# Reading a Helix-and-Loop Interface, One Replacement at a Time

## How the starting design sits

The target is a Helicase Helix-turn-helix domain-containing protein from Peptostreptococcaceae, and the sequence shown may be one domain of it. The binder is a 65-residue miniprotein. The structures, and the direction of every change in binding, are computational predictions that no measurement has confirmed.

Target sequence: MEVVWQNIEKLKDYQITYLLYKEGKNTSQISKIRNISVEEVNRHLICAKQEIKQIPKIEKDIITKFLEMDKESRINAINSLTNGESEILKKNLYKRIIKEDNAEDLMVLVWMCGELKDIRLLELVHLNSKHPHGGVRRMAYSAMGKIQSVESIRFLEKGLLDIKPQVRQYAAKSLSKIGDKESIRKLENLIKNPKEKEYVKRAFLDAIHSIKERDVKM

Starting design: MKISDEEFDKYFDEVFGKILPDVDEEEYNARKKIIKRLFENAEELGDDEDPEDLFESLADFFKKI

Co-folded model of the target and the binder:
Amino acid sequence: MEVVWQNIEKLKDYQITYLLYKEGKNTSQISKIRNISVEEVNRHLICAKQEIKQIPKIEKDIITKFLEMDKESRINAINSLTNGESEILKKNLYKRIIKEDNAEDLMVLVWMCGELKDIRLLELVHLNSKHPHGGVRRMAYSAMGKIQSVESIRFLEKGLLDIKPQVRQYAAKSLSKIGDKESIRKLENLIKNPKEKEYVKRAFLDAIHSIKERDVKM
Amino acid sequence: MKISDEEFDKYFDEVFGKILPDVDEEEYNARKKIIKRLFENAEELGDDEDPEDLFESLADFFKKI
């Protein structure tokens, strides 16, 4: 039975005390309202809180449900959301990214920001490009390429200097979509490094060509 | 989560002033601008969390990066 005022005839005394507490009344106020001692109010609150903790939580939160999916299922689920469902997902995603300590899960959450393409998630994506885990940084730069805000250009240019070659590659791929003339100059300078990995140099060259083609057509 | 500019500045200085003791004024203000944008985005997404709790969560987040 749900502990709500609508069920007052069936509520136990400590449950009524708890409902008053949830409304914001302090123990002294509850003591006067219920005509019981403050000590009894405190015992009621302990009993009610213990009862609530024993009620099993069988529903997984929406973010945990997404984390348990494989990639194809996540894409299909995101593409099937109504606008209202999408707003709920974005709200919960925002809160979870800030608190998530598992780097593998955080990679998925940052990837989801890119799939949702919502500018309101972009600042969290930018911050995660500074994460100590290279996989998380790689996903952050990839998400910038999907959201495609000009605010990301200087972040992506910084990613061209990442210590991990796979991160440099992803930064270049995303920069190819939104980079400018200054991006071209930086890429042309970086390609002169004889120690750079061949597949990273290829991504830098591809980015230069893509940006130049966009610039000419403008 | 609605927060006035004065409340935001107070909470930011209390929480991040302890974490960022010796950064210059330019870096301090840049961090403040970033955190303020995060609050604005959280509000737009309908986050009803207490502003003080969000500040604590963001402080922990910045320790990770």

The binder meets the target through its helix 2, the loop after it, helix 3 and the short tail. On helix 2, the binder's I34 and L38 rest on the target's E123 and L127, while R37 forms salt bridges with the target's E123 and E151. Further along, the binder's N41, A42 and L45 gather around the target's Y94, with N41 and L45 also reaching R120.

In the loop, the binder's D47 lies against the target's K95. On helix 3, L58 and F61 cover the target's I98, F62 meets L127, and K64 pairs with the acidic D101. The tail residue I65 touches the target's L127 and K130. The surface is therefore mixed: greasy patches ringed by charge.

Each candidate below is compared with the template, the best design so far.

## Helix 3, the loop and the tail

The first candidate carries L54E+S57I, both on helix 3. Computed scoring against the target places it far below the template, which stays as it is. In the template, the binder's L54 only grazes the target's I98, and S57 lightly touches I98 and K99. The variant has no reliably predicted pose, so its new contacts are unknown. One plausible reason for the drop is that E54 puts a charge beside the nonpolar I98.

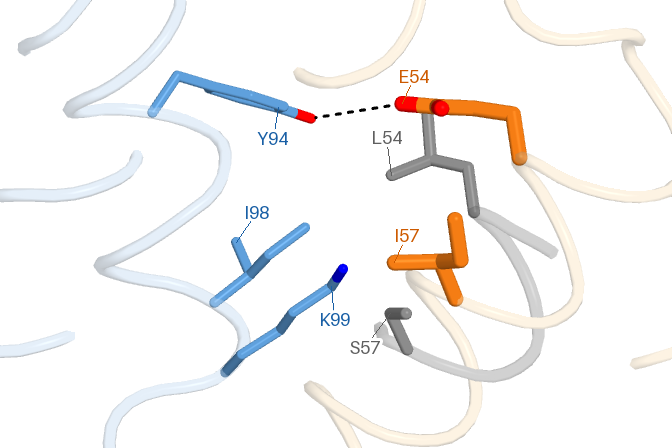
Close-up of L54E and S57I near the target's Y94, I98 and K99, with the old side chains gray, the new ones orange and the target's residues blue. The close-ups each come from a single predicted structure, whose polar contacts are dashed; the text goes by what most predictions agree on, which may be fewer bonds.

The next candidate is D47S+K64Y, one replacement in the loop and one near the end of helix 3. Of the two designs, the template is the predicted better binder, and it is kept. The binder's D47 had lain against the target's K95, and K64 had held a salt bridge with D101. Where the new side chains settle cannot be read with confidence. Tyrosine has no positive charge to offer D101, which may account for some of the loss.

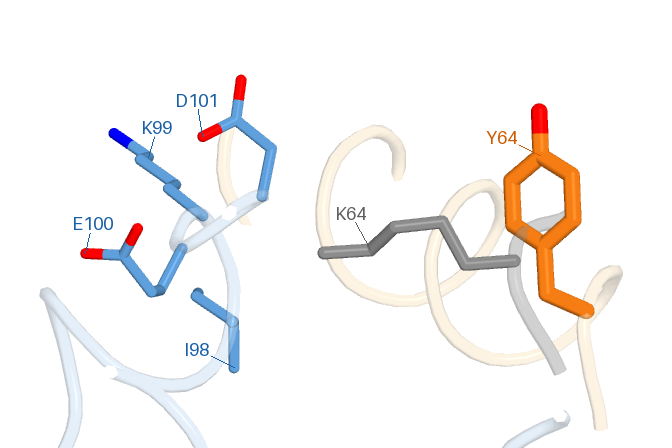
Close-up of K64Y near the target's I98, K99, E100 and D101.

A42F+I65Y puts an aromatic ring on helix 2 and another on the tail. The predicted verdict is strongly destabilizing for binding, so the template is unchanged. Before the change, the binder's small A42 sits against the target's Y94, and I65 rests on L127 and K130. The variant's placement is too uncertain to list contacts. Phenylalanine is much larger than alanine, so crowding at position 42 is a reasonable suspicion, though I65Y may share the blame.

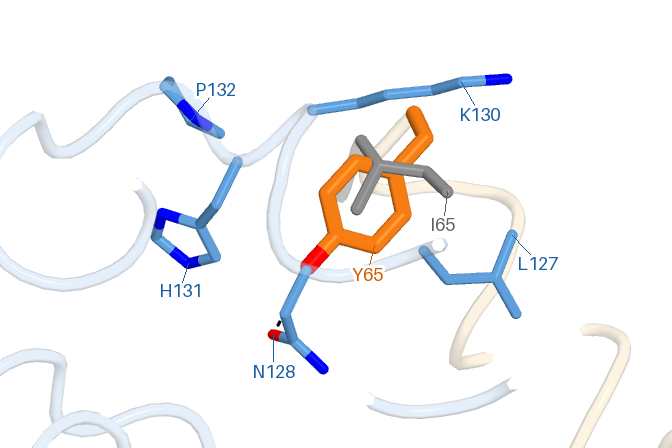
Close-up of I65Y near the target's L127, N128, K130, H131 and P132.

R37E+I65D brings two acids, one to the middle of helix 2 and one to the tail. With this pair, the binder is predicted to grip the target much worse, and the template stands. The binder's R37 had made salt bridges with the target's E123 and E151, and I65 had covered L127 and K130. No dependable pose shows what replaces those contacts. E37 would set negative charge against negative charge, a likely source of trouble, but the two replacements are not separated.

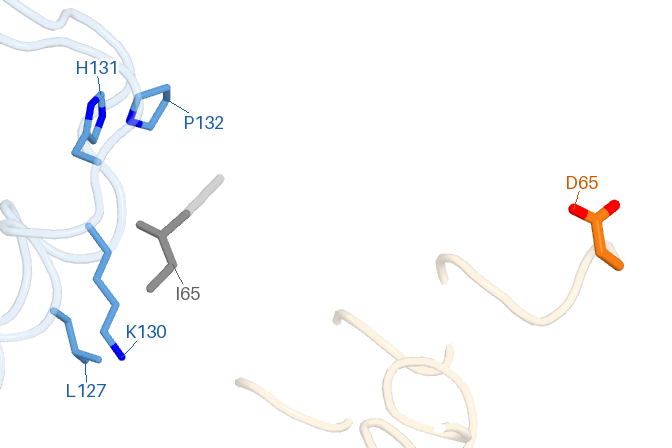
Close-up of I65D, with the variant laid onto the earlier design's pose, near the target's L127, K130, H131 and P132.

V23A+K64R pairs a change in the loop before helix 2 with one near the end of helix 3. Binding to the target is predicted to be enhanced, and this candidate becomes the template. Position 23 has no steady target contact before or after. At 64, the salt bridge to the target's D101 gives way to packing against D101 and a side-chain hydrogen bond to the backbone of I98. Arginine keeps the positive charge near D101, and the added hydrogen bond may help.

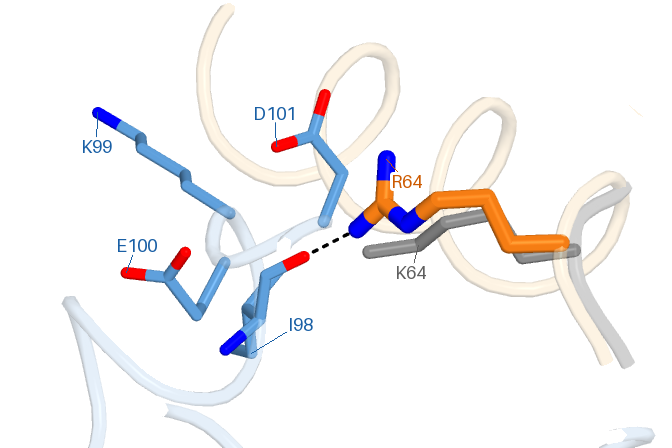
Close-up of K64R near the target's I98, K99, E100 and D101.

## Residue 61 and the loop at 47

N41D+F61M changes one residue on helix 2 and one on helix 3. Computed scoring places it far below the template, which is retained. The binder's N41 touches the target's Y94 and R120 and hydrogen-bonds to the backbone of R120; F61 covers I98, L127 and N128. The variant's pose is not trustworthy, and the known contacts don't explain so large a drop, since an acid near R120 might have seemed welcome.

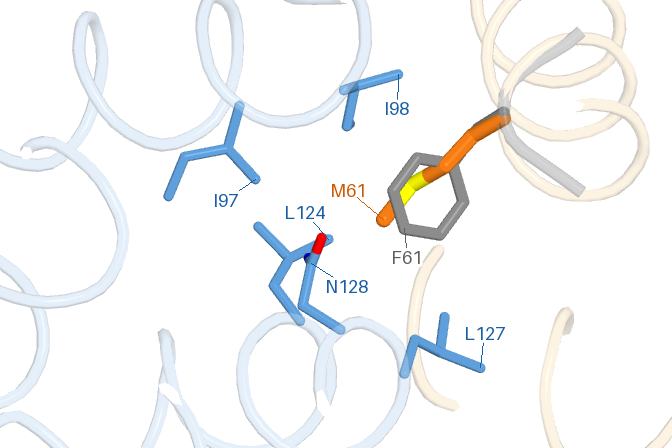
Close-up of F61M near the target's I97, I98, L124, L127 and N128.

D47I+F61M keeps the same helix 3 replacement but joins it to one in the loop. Of the two designs, the variant is the predicted better binder, and it becomes the template. D47 had met only the target's K95, whereas I47 spreads over K91, Y94 and K95. M61 still covers I98 and trades L127 and N128 for L124. The binder's I65 also gains K130, while S57 lets go of K99. The broader nonpolar contact from I47 probably contributes. F61M appears in both this candidate and the previous one, so it is not ruinous in every setting.

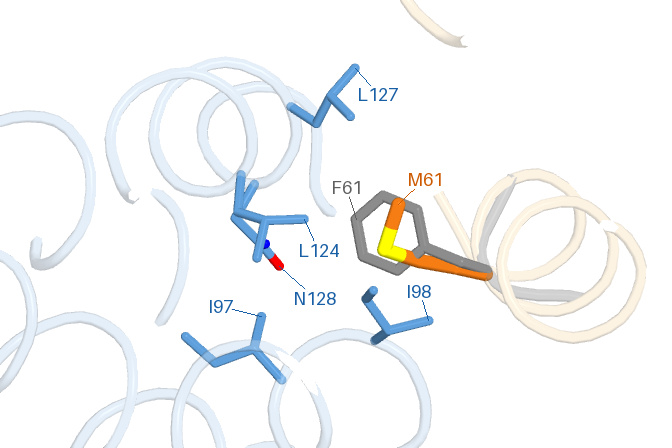
Close-up of F61M near the target's I97, I98, L124, L127 and N128.

I47D+E52W restores the original loop residue and places a large aromatic on helix 3. The predicted verdict is strongly destabilizing for binding, and the template keeps I47. D47 now only brushes the target's K91 and K95, and Y94 is lost. The binder's G46 also drops its backbone hydrogen bond to K91, although L45 gains K90 and S57 regains K99. W52, like E52 before it, makes no steady contact. The shrunken contact at 47 is the likeliest visible cause, but W52's part is unresolved.

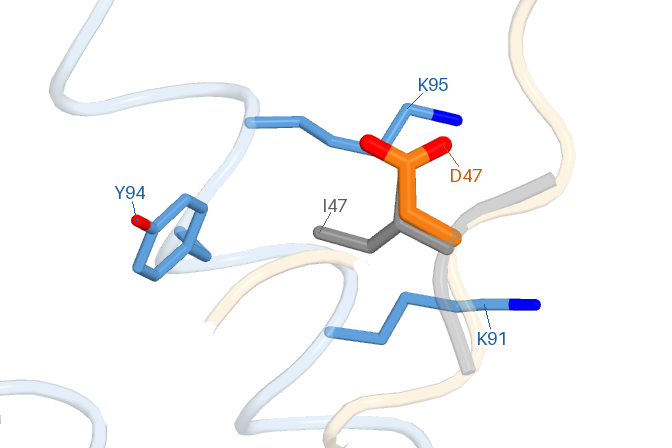
Close-up of I47D near the target's K91, Y94 and K95.

## The charged middle of helix 2 and the face of helix 3

R37F+E52P replaces a charged residue on helix 2 and another on helix 3. With it, the binder is predicted to grip the target much worse, so the template holds. The binder's R37 has a salt bridge with the target's E151 here; E52 touches nothing steadily. The variant's pose is unclear. The trouble may be the charge missing opposite E151 or a proline set within a helix, and this pair cannot say which.

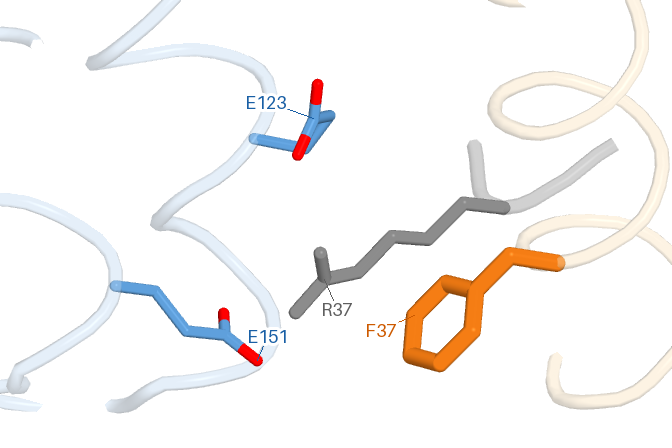
Close-up of R37F, with the variant laid onto the earlier design's pose, near the target's E123 and E151.

D53F+L58A enlarges one helix 3 side chain and trims another. Binding is predicted to be greatly diminished, and the template is not replaced. F53 finds the target's K99, where D53 had no steady contact, but A58 merely skims I98, which L58 had covered. Elsewhere, the binder's E49 gains a salt bridge with K95 and S57 reaches I98, while N41 loses Y94. Those gains evidently don't compensate, and the smaller side chain at 58 is a likely reason.

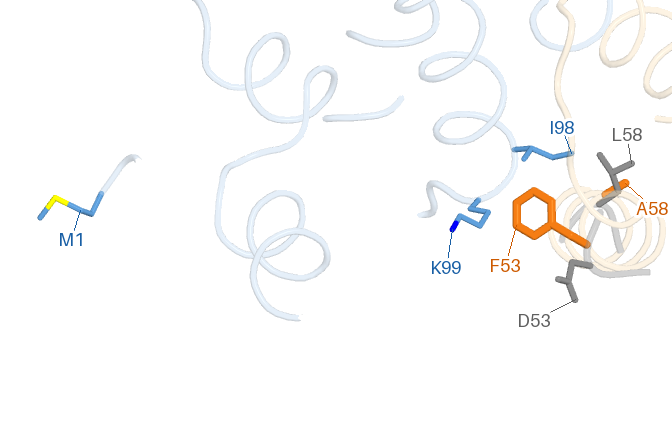
Close-up of D53F and L58A near the target's M1, I98 and K99.

R31T+L54F joins a helix 2 replacement to one on helix 3. Computed scoring places it above the template, and it takes over that role. Position 31 has no steady contact with either residue. At 54, leucine had only grazed the target's I98, while phenylalanine packs against both Y94 and I98. The larger aromatic surface there plausibly helps, though R31T cannot be excluded as a contributor.

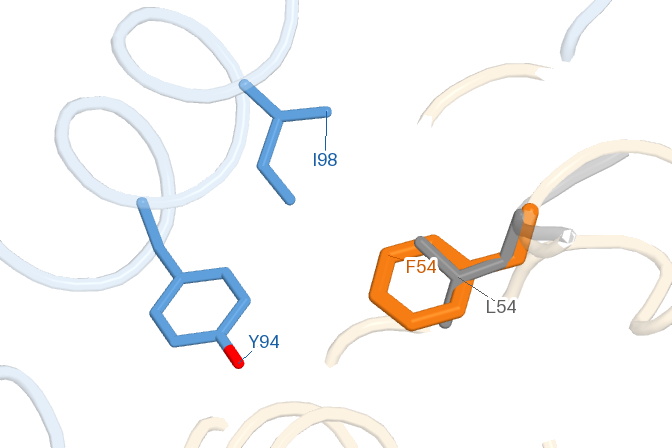
Close-up of L54F, with the old binder laid onto the new pose, near the target's Y94 and I98.

## Small, polar and tail positions

A42V+R64M alters helix 2 and the end of helix 3. Of the two designs, the template is the predicted better binder by a wide margin, and it remains. V42 still meets the target's Y94. M64, however, gives up D101 and the hydrogen bond to the backbone of I98, and only skirts H131 and P132. The binder's N41 and G46 also lose their hydrogen bonds to R120 and K91, and M61 loses L124. Losing the positive charge near D101 is a likely factor, with A42V's share unknown.

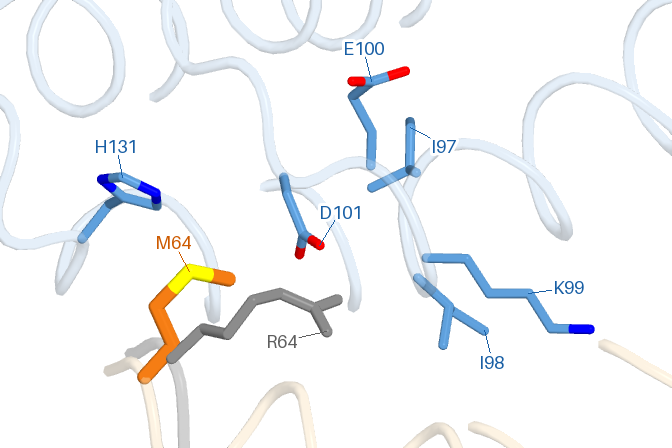
Close-up of R64M near the target's I97, I98, K99, E100, D101 and H131.

N41T+E44Q changes two polar residues on helix 2. The predicted verdict is neutral for binding, so the template is not updated. T41 still touches the target's Y94 and R120 but loses the hydrogen bond to R120's backbone, and Q44 loses the backbone hydrogen bond that E44 made to R120. The binder's S57 gains K99, while R37 drops E123 and both A42 and F54 drop Y94. The contacts alone would suggest a loss, and they don't explain the even result.

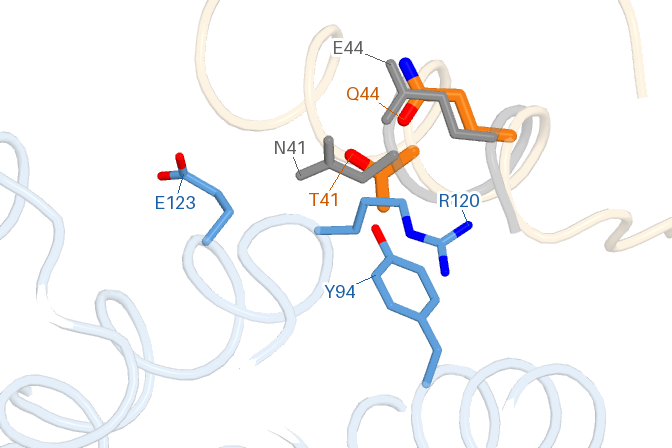
Close-up of N41T and E44Q near the target's Y94, R120 and E123.

E26G+I65L pairs a helix 2 replacement with one on the tail. With it, the binder is predicted to grip the target about the same, and the template stays. Position 26 has no steady contact in either form. I65 had touched the target's L127, K130 and H131; L65 keeps L127 and H131 but not K130. Isoleucine and leucine are similar in size and both nonpolar, which fits the small effect.

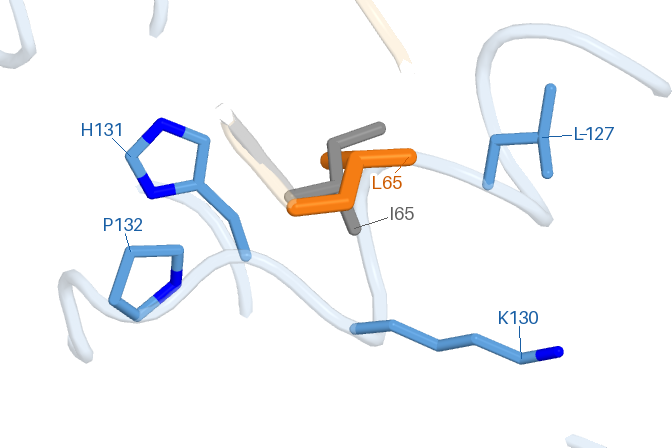
Close-up of I65L near the target's L127, K130, H131 and P132.

D53N+S57D works on two neighboring turns of helix 3. Binding is predicted to be essentially unaffected, and the template is kept. N53 makes no steady contact, as before. D57 turns S57's faint touch on the target's I98 and K99 into a salt bridge with K99, while the binder's R37 loses its packing on E123. The opposite charges suit each other, yet the new pairing brings no clear predicted gain.

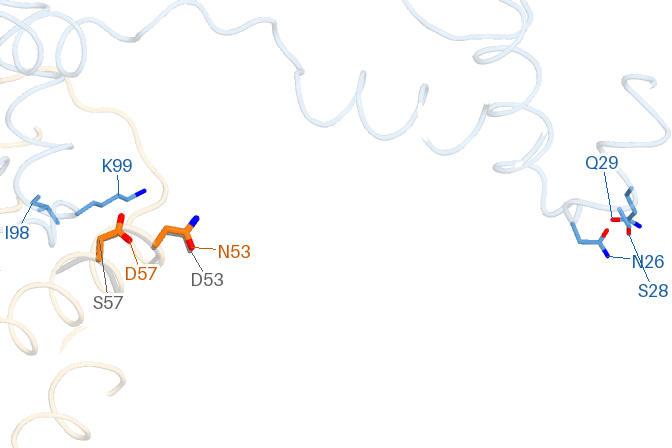
Close-up of D53N and S57D near the target's N26, S28, Q29, I98 and K99.

E40K+I65L revisits the tail alongside a charge reversal on helix 2. Computed scoring places it level with the template, which is not replaced. Position 40 has no steady contact before or after. L65 again keeps the target's L127 and H131 and gives up K130, and the binder's R37 no longer packs on E123. As before, one nonpolar side chain standing in for a similar one may explain the small effect.

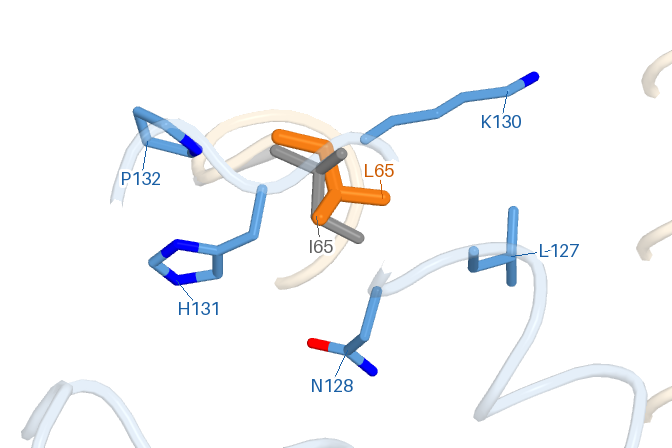
Close-up of I65L near the target's L127, N128, K130, H131 and P132.

## The overall best design

The overall best is the template set by R31T+L54F. It carries V23A, R31T, D47I, L54F, F61M and K64R, and is predicted to bind far better than the starting design.

Best design: MKISDEEFDKYFDEVFGKILPDADEEEYNATKKIIKRLFENAEELGIDEDPEDFFESLADMFKRI

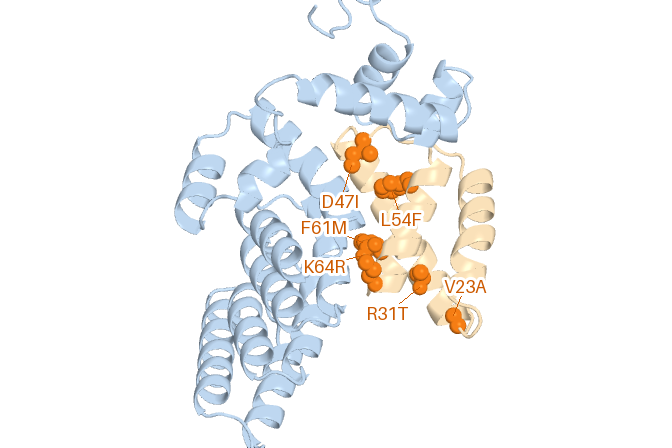
The whole complex, with the target pale blue, the binder pale orange and the side chains that differ from the start shown as orange spheres.

## What this target wants from a binder

The predictions favor a nonpolar core framed by well-placed charge. Around the target's Y94, I98 and L127, the binder's I34, L38, L45, L58 and F62 supply greasy contact. Position 54 does best with a large aromatic, and the trimmed L58A and the charged L54E both appear in much weaker candidates. Methionine at 61 is compatible with a strong design, but its own effect is never isolated.

The loop at 47 favors isoleucine, which reaches the target's K91, Y94 and K95; serine and aspartate there both accompany losses. Lysines nearby don't guarantee that an acid will help.

Positive charge looks valuable at 37, facing the target's E123 and E151, and at 64, near D101, where arginine appears in the better designs. Position 65 tolerates isoleucine or leucine, while tyrosine and aspartate come with large losses. Alanine at 42 is the cautious choice, since both larger replacements sit in poor candidates.

Polar details are less decisive: N41T+E44Q loses hydrogen bonds without a predicted penalty, and a new salt bridge at 57 adds no clear benefit. Positions without contact still deserve care, as both replacements at 52 accompany large losses. Because every candidate changes two residues, these are leanings drawn from pairs, not verdicts on single side chains.